# Designing an antibody Fv against a Bacillales glutaredoxin

A lone histidine sits in a loop at the binding site of the target, a glutaredoxin from Bacillales, near a helix bearing both charged and hydrophobic side chains. Every structure and binding effect described here is computed, not measured.

Target sequence: MAEVNVILWSREGCQACRQTKAYLKEKGYAYSNIDVEGKDFLRDVLELKYGIRHVPVIEIGRDGVYEAVLDGDPNRIEALLAGYRTEGKPAGV

Starting design: VH: EVQLVQSGAEVKKPGESLKISCKGSGYDFTDYFLGWVRQMPGKGLEWMGIILPALSGTRYSPSFQGQVTISADKSITTAYLQWSSLKASDTAMYYCARRLDSGDSTGFGLWGQGTLVTVSS VL: DIVMTQTPLSSPVTLGQPASISCRSSQSLQYGDGNNYLSWLQQRPGQPPRLLIYEATNRFSGVPDRFSGSGAGTDFTLKISRVEAEDVGVYYCMQSFQSPYTFGGGTKVEIK

Backbone model:
Amino acid sequence: MAEVNVILWSREGCQACRQTKAYLKEKGYAYSNIDVEGKDFLRDVLELKYGIRHVPVIEIGRDGVYEAVLDGDPNRIEALLAGYRTEGKPAGV
Amino acid sequence: EVQLVQSGAEVKKPGESLKISCKGSGYDFTDYFLGWVRQMPGKGLEWMGIILPALSGTRYSPSFQGQVTISADKSITTAYLQWSSLKASDTAMYYCARRLDSGDSTGFGLWGQGTLVTVSS
Amino acid sequence: DIVMTQTPLSSPVTLGQPASISCRSSQSLQYGDGNNYLSWLQQRPGQPPRLLIYEATNRFSGVPDRFSGSGAGTDFTLKISRVEAEDVGVYYCMQSFQSPYTFGGGTKVEIK
């Protein structure tokens, strides 16, 4: 069974990024970090995908299909994770 | 030296196709986003979309999605704006513009001279 | 879409006097990284737009120091400390915080 993935796009020196990492850790949500610091190409990818260059950006999905949270809203994070719960075990993976 | 040179003015009829060009020179064409901006006669500026030639990746304003095609040919450092079927309301000045750099700065620092497109029956 | 509201619509100014142009966005142009995704453009009569200010406050290369930008979040200002004849034209703010990028409606600066 494919597990739900949480991907965080972040950089060092970003207060909102630190707040997002703290939230994910407090909730016990495992995530992969993509560090965009000094990597303009990664910011270009964000702009093409989502129309923004700012971080943090949280992608949630599986099987290559992701949805993004662009404003760090915990309610949106929880809503997306809840949507995967009925088809598998998204939490803790 | 660093410049964007656009194709010449166009006079077309409704229903005709058109492809206008923007040639970049004096810089690494593939590394910078290039955007298209419309200015209708006597009106303000409207962002139509952007392309990153390195990835052939595009992003359109919703107002222009499906109305135009933005593309680029890296081998001749040229971007294009294309209509399959022109309307009279497409009469406008069209500018291409390049981003300052690929970093955090998203302003458009380099502008083409403009291409006037006139669509009339 | 982020709505950009410019005031005034027209700014007739006596030569050598200051001009001030306001731009307000419908949402913050600043998040996470502290950058304000706001540019100011000048369009002289019959010419393409020209970048004056990027990231709200940074003067672009070759732009005279009489042009300055200020503000953050949702409220931004372009100031011309002493208007010269060559400053006649239409000034636009532009947000690039998110797609689609949007412009203010423009402010026409003219000498009275």
């Amino acid at each position: 069974m494919a597990e739900v993935n949480v991907i965080l796009w972040s950089r060092e020196g970003c207060q909102a990024c630190r707040q997002t990492k703290a939230y994910l850790k407090e909730k016990g949500y495992a995530y992969s970090n993509i560090d965009v610091e000094g990597k303009d190409f990664l910011r270009d990818v964000l702009e093409l995908k989502y129309g923004i260059r700012h971080v943090p950006v949280i992608e949630i999905g599986r099987d290559g299909v992701y949805e993004a949270v662009l404003d760090g809203d915990p309610n949106r994070i929880e809503a997306l994770l809840a949507g995967y719960r009925t088809e598998g075990k998204p939490a803790g993976v | 030296e660093v410049q964007l040179v656009q194709s010449g003015a166009e006079v077309k009829k409704p229903g005709e196709s058109l492809k206008i060009s923007c040639k970049g020179s004096g810089y690494d064409f593939t590394d910078y986003f290039l955007g298209w901006v419309r200015q209708m006669p006597g009106k303000g500026l409207e962002w139509m979309g952007i392309i990153l030639p390195a990835l052939s990746g595009t992003r359109y304003s919703p107002s222009f999605q499906g109305q135009v095609t933005i593309s680029a040919d890296k081998s001749i450092t040229t971007a294009y704006l294309q209509w399959s079927s022109l309307k009279a309301s497409d009469t406008a000045m069209y500018y291409c513009a390049r981003r300052l750099d690929s970093g955090d700065s998203t302003g458009f620092g380099l502008w083409g001279q403009g291409t006037l497109v006139t669509v009339s029956s | 879409d982020i709505v950009m509201t410019q005031t005034p619509l027209s700014s007739p100014v006596t030569l050598g006097q200051p001009a001030s142009i306001s731009c307000r966005s419908s949402q913050s142009l600043q998040y996470g990284d502290g950058n304000n995704y706001l540019s100011w453009l000048q369009q002289r009569p019959g010419q393409p737009p020209r970048l004056l200010i990027y990231e709200a406050t940074n003067r672009f290369s070759g732009v005279p120091d009489r042009f300055s930008g200020s503000g953050a979040g949702t409220d931004f200002t372009l100031k011309i400390s002493r208007v010269e004849a060559e400053d006649v034209g239409v000034y636009y703010c532009m947000q690039s915080f998110q797609s689609p990028y949007t412009f203010g409606g423009g402010t026409k600066v003219e000498i009275k």

Binder residues are marked HC (heavy chain) or LC (light chain), and residues without either mark belong to the target. Numbering is sequential along each chain.

Variant 1. Problem: What does LC Y37V do in CDR-L1? Solution: Predicted binding is essentially unchanged. The tyrosine rests against the target's loop histidine, H54, whereas the shorter valine makes no lasting contact. HC F33 also loses contact with E47, and LC Y31 with P56 and the D71 backbone. These contacts appear dispensable here, but nothing is gained, so the starting design stays.

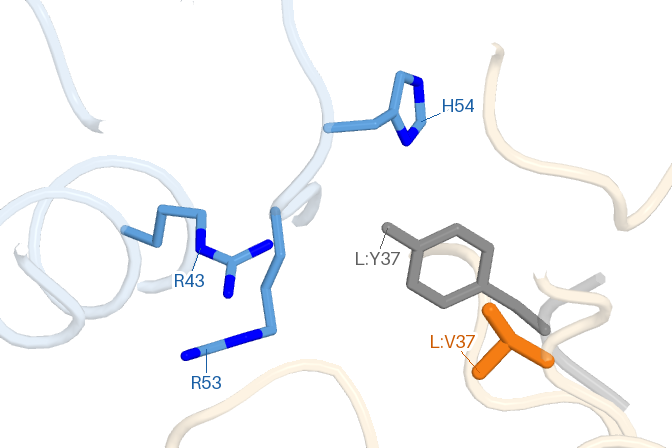
LC Y37V is shown near R43, R53 and H54, with the old side chain gray, the new one orange and target residues blue. These views use one predicted model apiece and draw its polar contacts as dashes; the description keeps to bonds found in a majority of the models.

Variant 2. Problem: How does LC S99N fare in CDR-L3? Solution: It brings a predicted gain. Both residues lie against target G51 and share a backbone-to-backbone hydrogen bond with it. The longer asparagine also hydrogen-bonds to E47 on the helix, and this pairing of an amide with a carboxylate may explain the gain. Meanwhile, HC R59 shifts its packing from Y50 to L48. This variant becomes the best design so far.

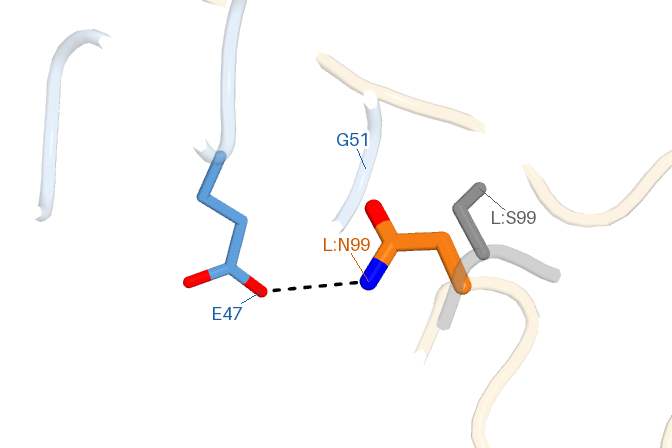
LC S99N is shown with target E47 and G51.

Variant 3. Problem: What follows from HC G103A + HC T106E + LC F97Y, in CDR-H3 and CDR-L3? Solution: The set is predicted to destabilize the complex greatly. HC E106 turns simple packing against R53 into a salt bridge, and LC Y97 adds a backbone hydrogen bond with H54. However, HC A103 keeps only the D40 bond of the glycine's two backbone hydrogen bonds, losing that with R53, and LC Y31 leaves A16. The loop may need glycine's flexibility, but no replacement is tested alone. All three are dropped.

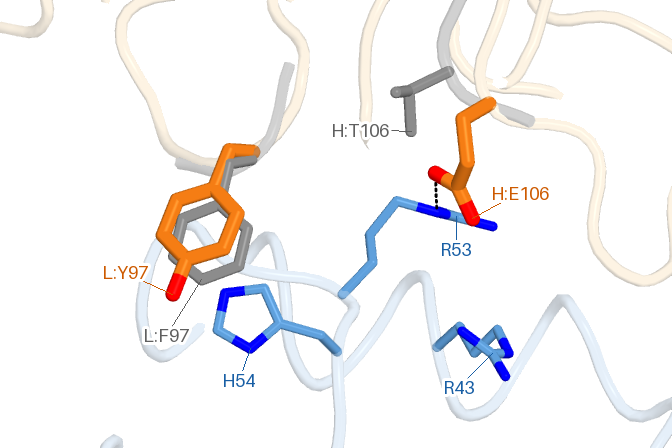
LC F97Y and HC T106E are shown with target R43, R53 and H54.

Variant 4. Problem: Does HC D104S in CDR-H3 alter predicted binding? Solution: It makes no appreciable difference. The aspartate forms salt bridges with R11 and R43, while serine only grazes R43. Perhaps the attraction of these charges roughly cancels the cost of removing their water. The aspartate stays.

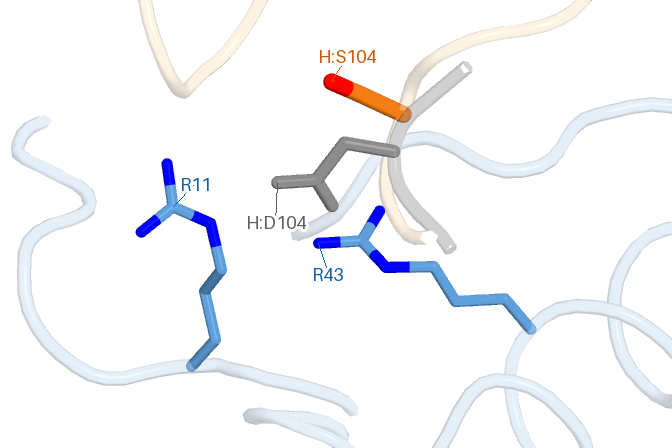
HC D104S is shown with target R11 and R43.

Variant 5. Problem: What is the effect of LC F97W in CDR-L3? Solution: The complex is predicted to be about as stable as before. Tryptophan lies against H54 as phenylalanine does, and adds a backbone hydrogen bond with it. The smaller ring seems sufficient for this surface and is retained.

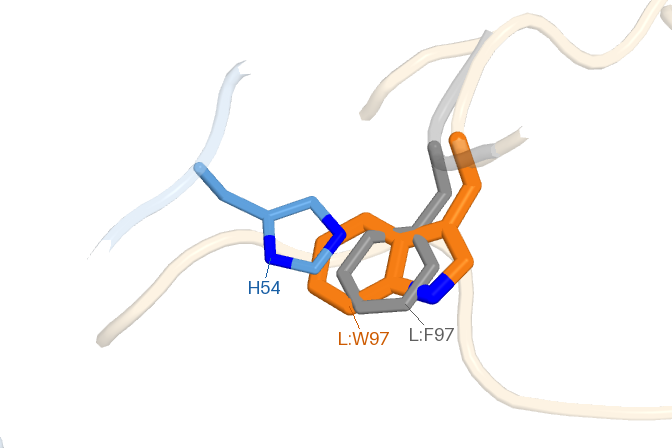
LC F97W is shown with target H54.

Variant 6. Problem: What happens with HC G57D in CDR-H2? Solution: The result is a large predicted loss. The glycine makes only glancing contact with L48. The variant cannot be placed reliably on the target, so its contacts offer no explanation. A charge beside leucine could be unfavorable, or the loop could depend on glycine's backbone freedom. The glycine is kept.

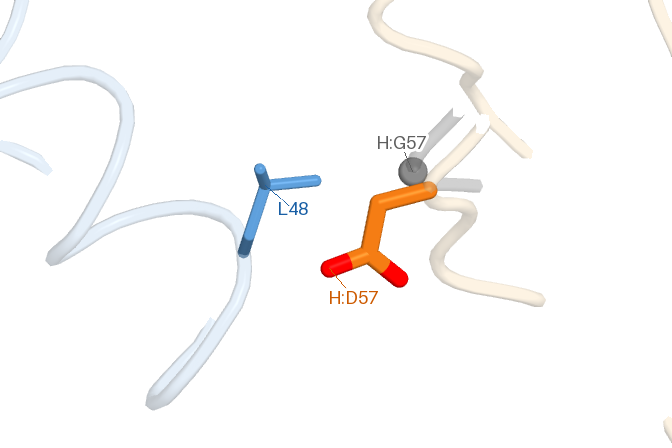
HC G57D is shown with target L48.

Variant 7. Problem: How does the complex respond to HC R99S in CDR-H3? Solution: The replacement is predicted to destabilize it severely. Arginine forms a salt bridge with E47, though it also sits near the like charge of R53. Serine holds no steady contact. Neighbors rearrange too, with HC F33 leaving D44 and L48 and meeting R53. The bridge seems worth more than relief from the repulsion, and the arginine stays.

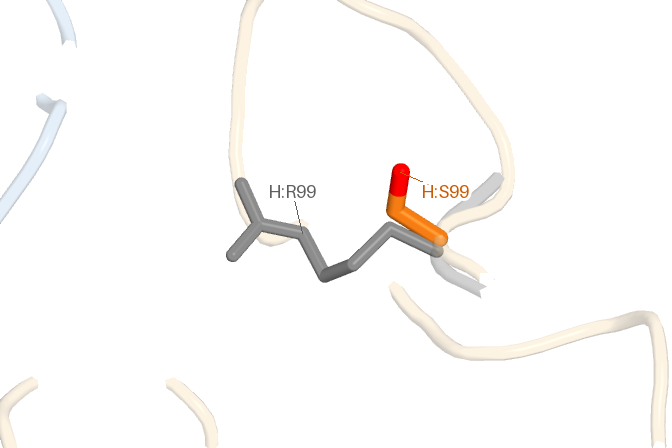
HC R99S is shown with the old binder laid onto the new pose.

Variant 8. Problem: What comes of HC L55F + LC G32K + LC F97H, in CDR-H2, CDR-L1 and CDR-L3? Solution: A large predicted loss follows. Beforehand, HC L55 nestles against F41 and L48, LC G32 skims C14, Q15, A16, V55 and P56, and LC F97 meets H54. The variant has no trustworthy modelled arrangement. Lysine might crowd the space over the glycine, but the cause cannot be assigned. The set is discarded.

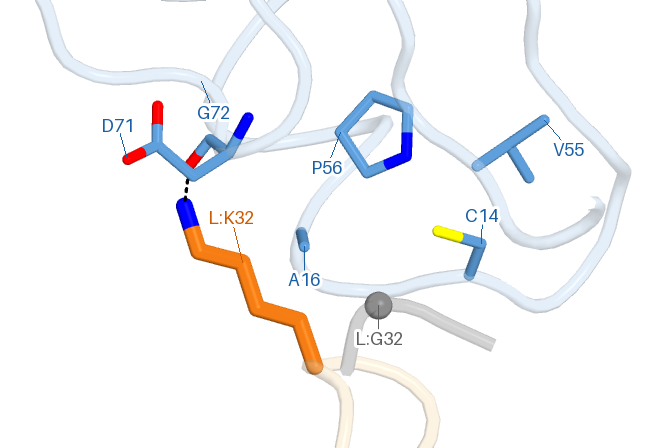
LC G32K is shown with target C14, A16, V55, P56, D71 and G72.

Variant 9. Problem: What does HC R99P do in CDR-H3? Solution: It gives a predicted loss. Like serine, proline gives up the E47 salt bridge and makes no lasting contact of its own. LC Y31 also slips off A16. Both replacements point to the value of the bridge, although the contacts do not settle why proline costs less. Arginine is again retained.

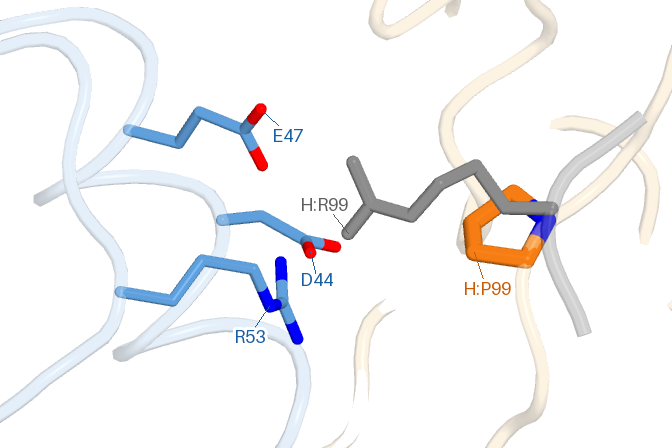
HC R99P is shown with target D44, E47 and R53.

Variant 10. Problem: How does HC L55I + LC G32M + LC F97G fare, across CDR-H2, CDR-L1 and CDR-L3? Solution: The combination is predicted to destabilize the complex. HC I55 keeps L48 but loses F41, and LC G97, lacking a ring, merely brushes H54. LC M32 settles against A16, while neighboring LC Y31 loses A16, P56 and its hydrogen bond to the D71 backbone. Thinner packing in several places is a plausible cause. None of these replacements is carried forward.

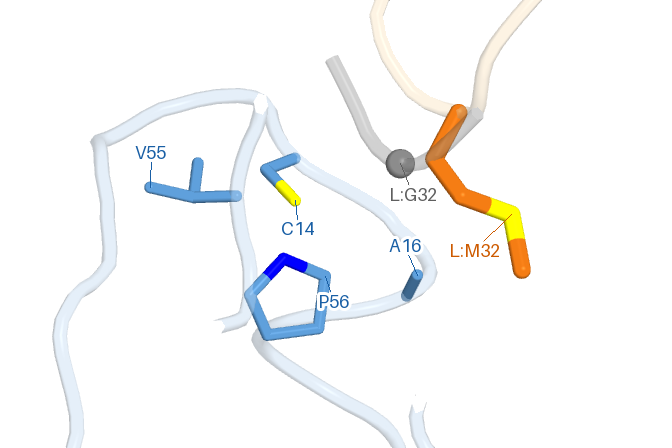
LC G32M is shown with target C14, A16, V55 and P56.

Variant 11. Problem: What is the effect of HC F33W in CDR-H1? Solution: It is predicted to stabilize the complex. Tryptophan preserves phenylalanine's packing against D44, E47 and L48 and adds a hydrogen bond to D44. A broad ring with an NH donor seems to suit this partly acidic, partly hydrophobic helix face, even though HC I50, HC L52 and HC T106 lose packing against E47, L48 and R53, respectively. The best design so far now carries HC F33W + LC S99N.

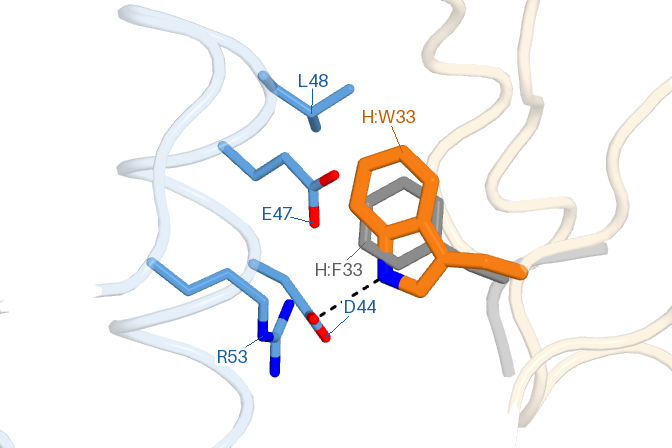
HC F33W is shown with target D44, E47, L48 and R53.

Variant 12. Problem: What happens with HC W33Y at the same position? Solution: The predicted loss is large. Tyrosine still hydrogen-bonds to D44 and lies against D44 and E47, but it no longer covers L48. New backbone hydrogen bonds, between HC R59 and K49 and between LC F97 and H54, do not compensate. Since phenylalanine and tryptophan both reach L48, the D44 bond probably helps only when that hydrophobic contact survives. Tryptophan stays.

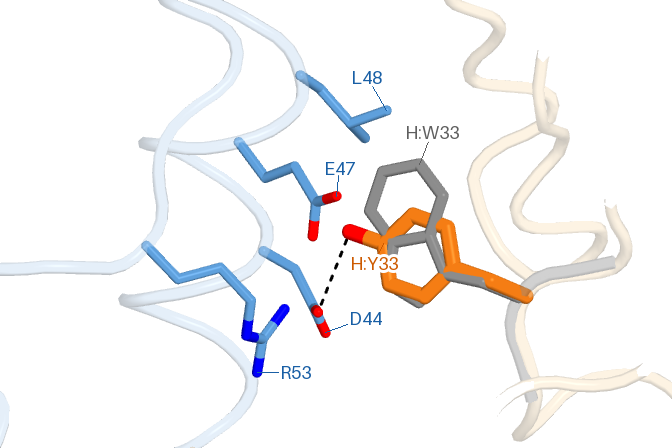
HC W33Y is shown with target D44, E47, L48 and R53.

Variant 13. Problem: Does HC S102K in CDR-H3 alter predicted binding? Solution: The prediction stays about level. Serine lightly touches D40, while lysine makes a backbone hydrogen bond with R53. The added charge finds no salt-bridge partner, which may be why it brings no benefit. Serine is kept.

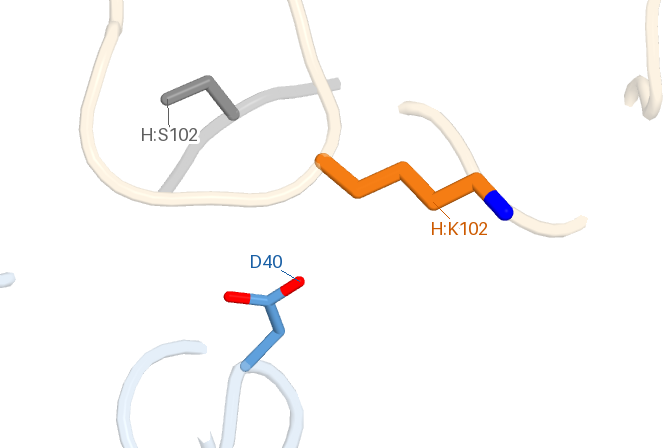
HC S102K is shown with target D40.

Variant 14. Problem: What follows from LC G34L + LC Y37V + LC N99S, in CDR-L1 and CDR-L3? Solution: Together they yield a predicted gain. Where glycine has no steady contact, LC L34 lies against R53 and H54, while LC V37 gives up the tyrosine's contact with H54. The restored LC S99 loses one hydrogen bond to G51 but keeps the packing and the backbone-to-backbone bond. LC D33 gains a salt bridge with R11 and hydrogen bonds to the V55 backbone. Leucine may take over the tyrosine's role and help seat the loop, but the credit belongs to the set. This becomes the best design so far.

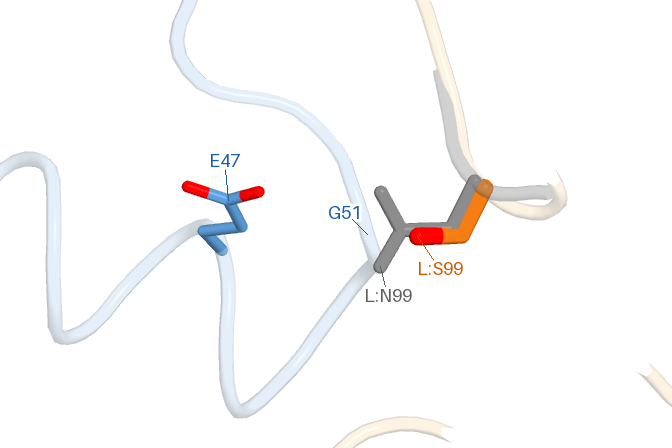
LC N99S is shown with target E47 and G51.

Variant 15. Problem: What comes of HC T58A + LC V37Y + LC Q98M, in CDR-H2, CDR-L1 and CDR-L3? Solution: The outcome is a predicted loss. Before and after, HC position 58 only grazes L48, and LC position 98 only grazes G51 and I52. LC Y37 regains H54, but LC Y31 trades H54 for A16, and LC D33 loses its C14 packing and its backbone-to-backbone bond with V55. The tyrosine may crowd a loop that now holds LC L34, though its effect is not isolated. The set is dropped.

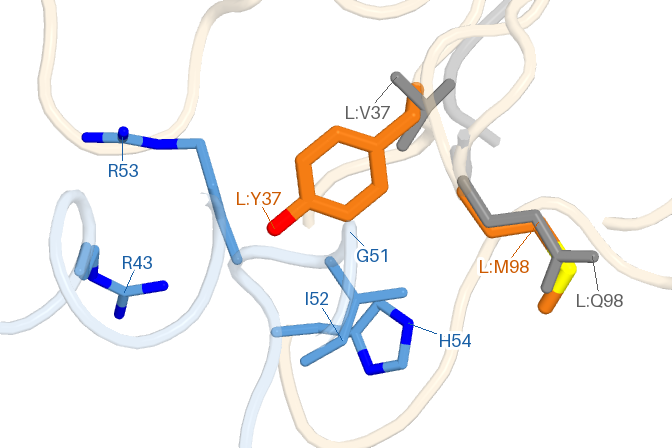
LC Q98M and LC V37Y are shown with target R43, G51, I52, R53 and H54.

The best design overall is variant 14, which differs from the start by HC F33W + LC G34L + LC Y37V. It shows a large predicted gain over the starting design, and its interface is modelled with confidence.

Final design: VH: EVQLVQSGAEVKKPGESLKISCKGSGYDFTDYWLGWVRQMPGKGLEWMGIILPALSGTRYSPSFQGQVTISADKSITTAYLQWSSLKASDTAMYYCARRLDSGDSTGFGLWGQGTLVTVSS VL: DIVMTQTPLSSPVTLGQPASISCRSSQSLQYGDLNNVLSWLQQRPGQPPRLLIYEATNRFSGVPDRFSGSGAGTDFTLKISRVEAEDVGVYYCMQSFQSPYTFGGGTKVEIK

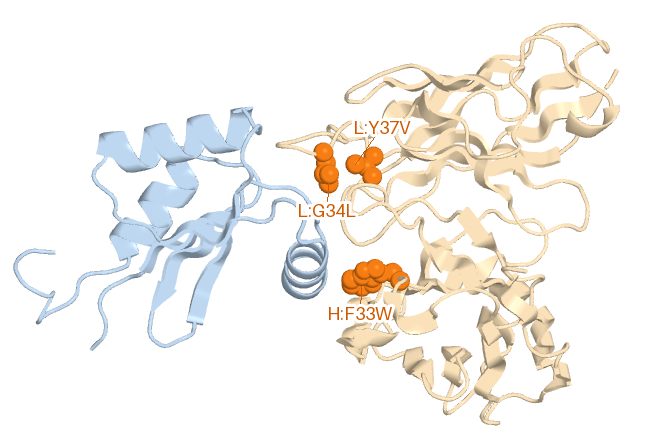
The final complex is shown with the target pale blue, the binder pale orange and the side chains that differ from the start as orange spheres.

On the target's helix, the predictions favor tryptophan at HC 33, which covers L48 while hydrogen-bonding to D44, and arginine at HC 99 to pair with E47. HC L52 and HC L55 add hydrophobic packing, and LC Y101 adds a hydrogen bond to E47.

Along the target's loops, they favor an aromatic ring at LC 97 against H54, and leucine at LC 34 combined with a small valine at LC 37. LC Y31 spans H54, P56 and D71, the acidic LC D33 engages R11, R43 and the V55 backbone, and LC 99 pairs its backbone with G51.

The predictions argue against removing the arginine at HC 99, or placing tyrosine at HC 33 or aspartate at HC 57. Enlarging HC G103 or LC G32 is also suspect, though that evidence comes only from combined replacements. An extra hydrogen bond or salt bridge does not ensure a predicted gain, so each should be weighed against the contacts it displaces.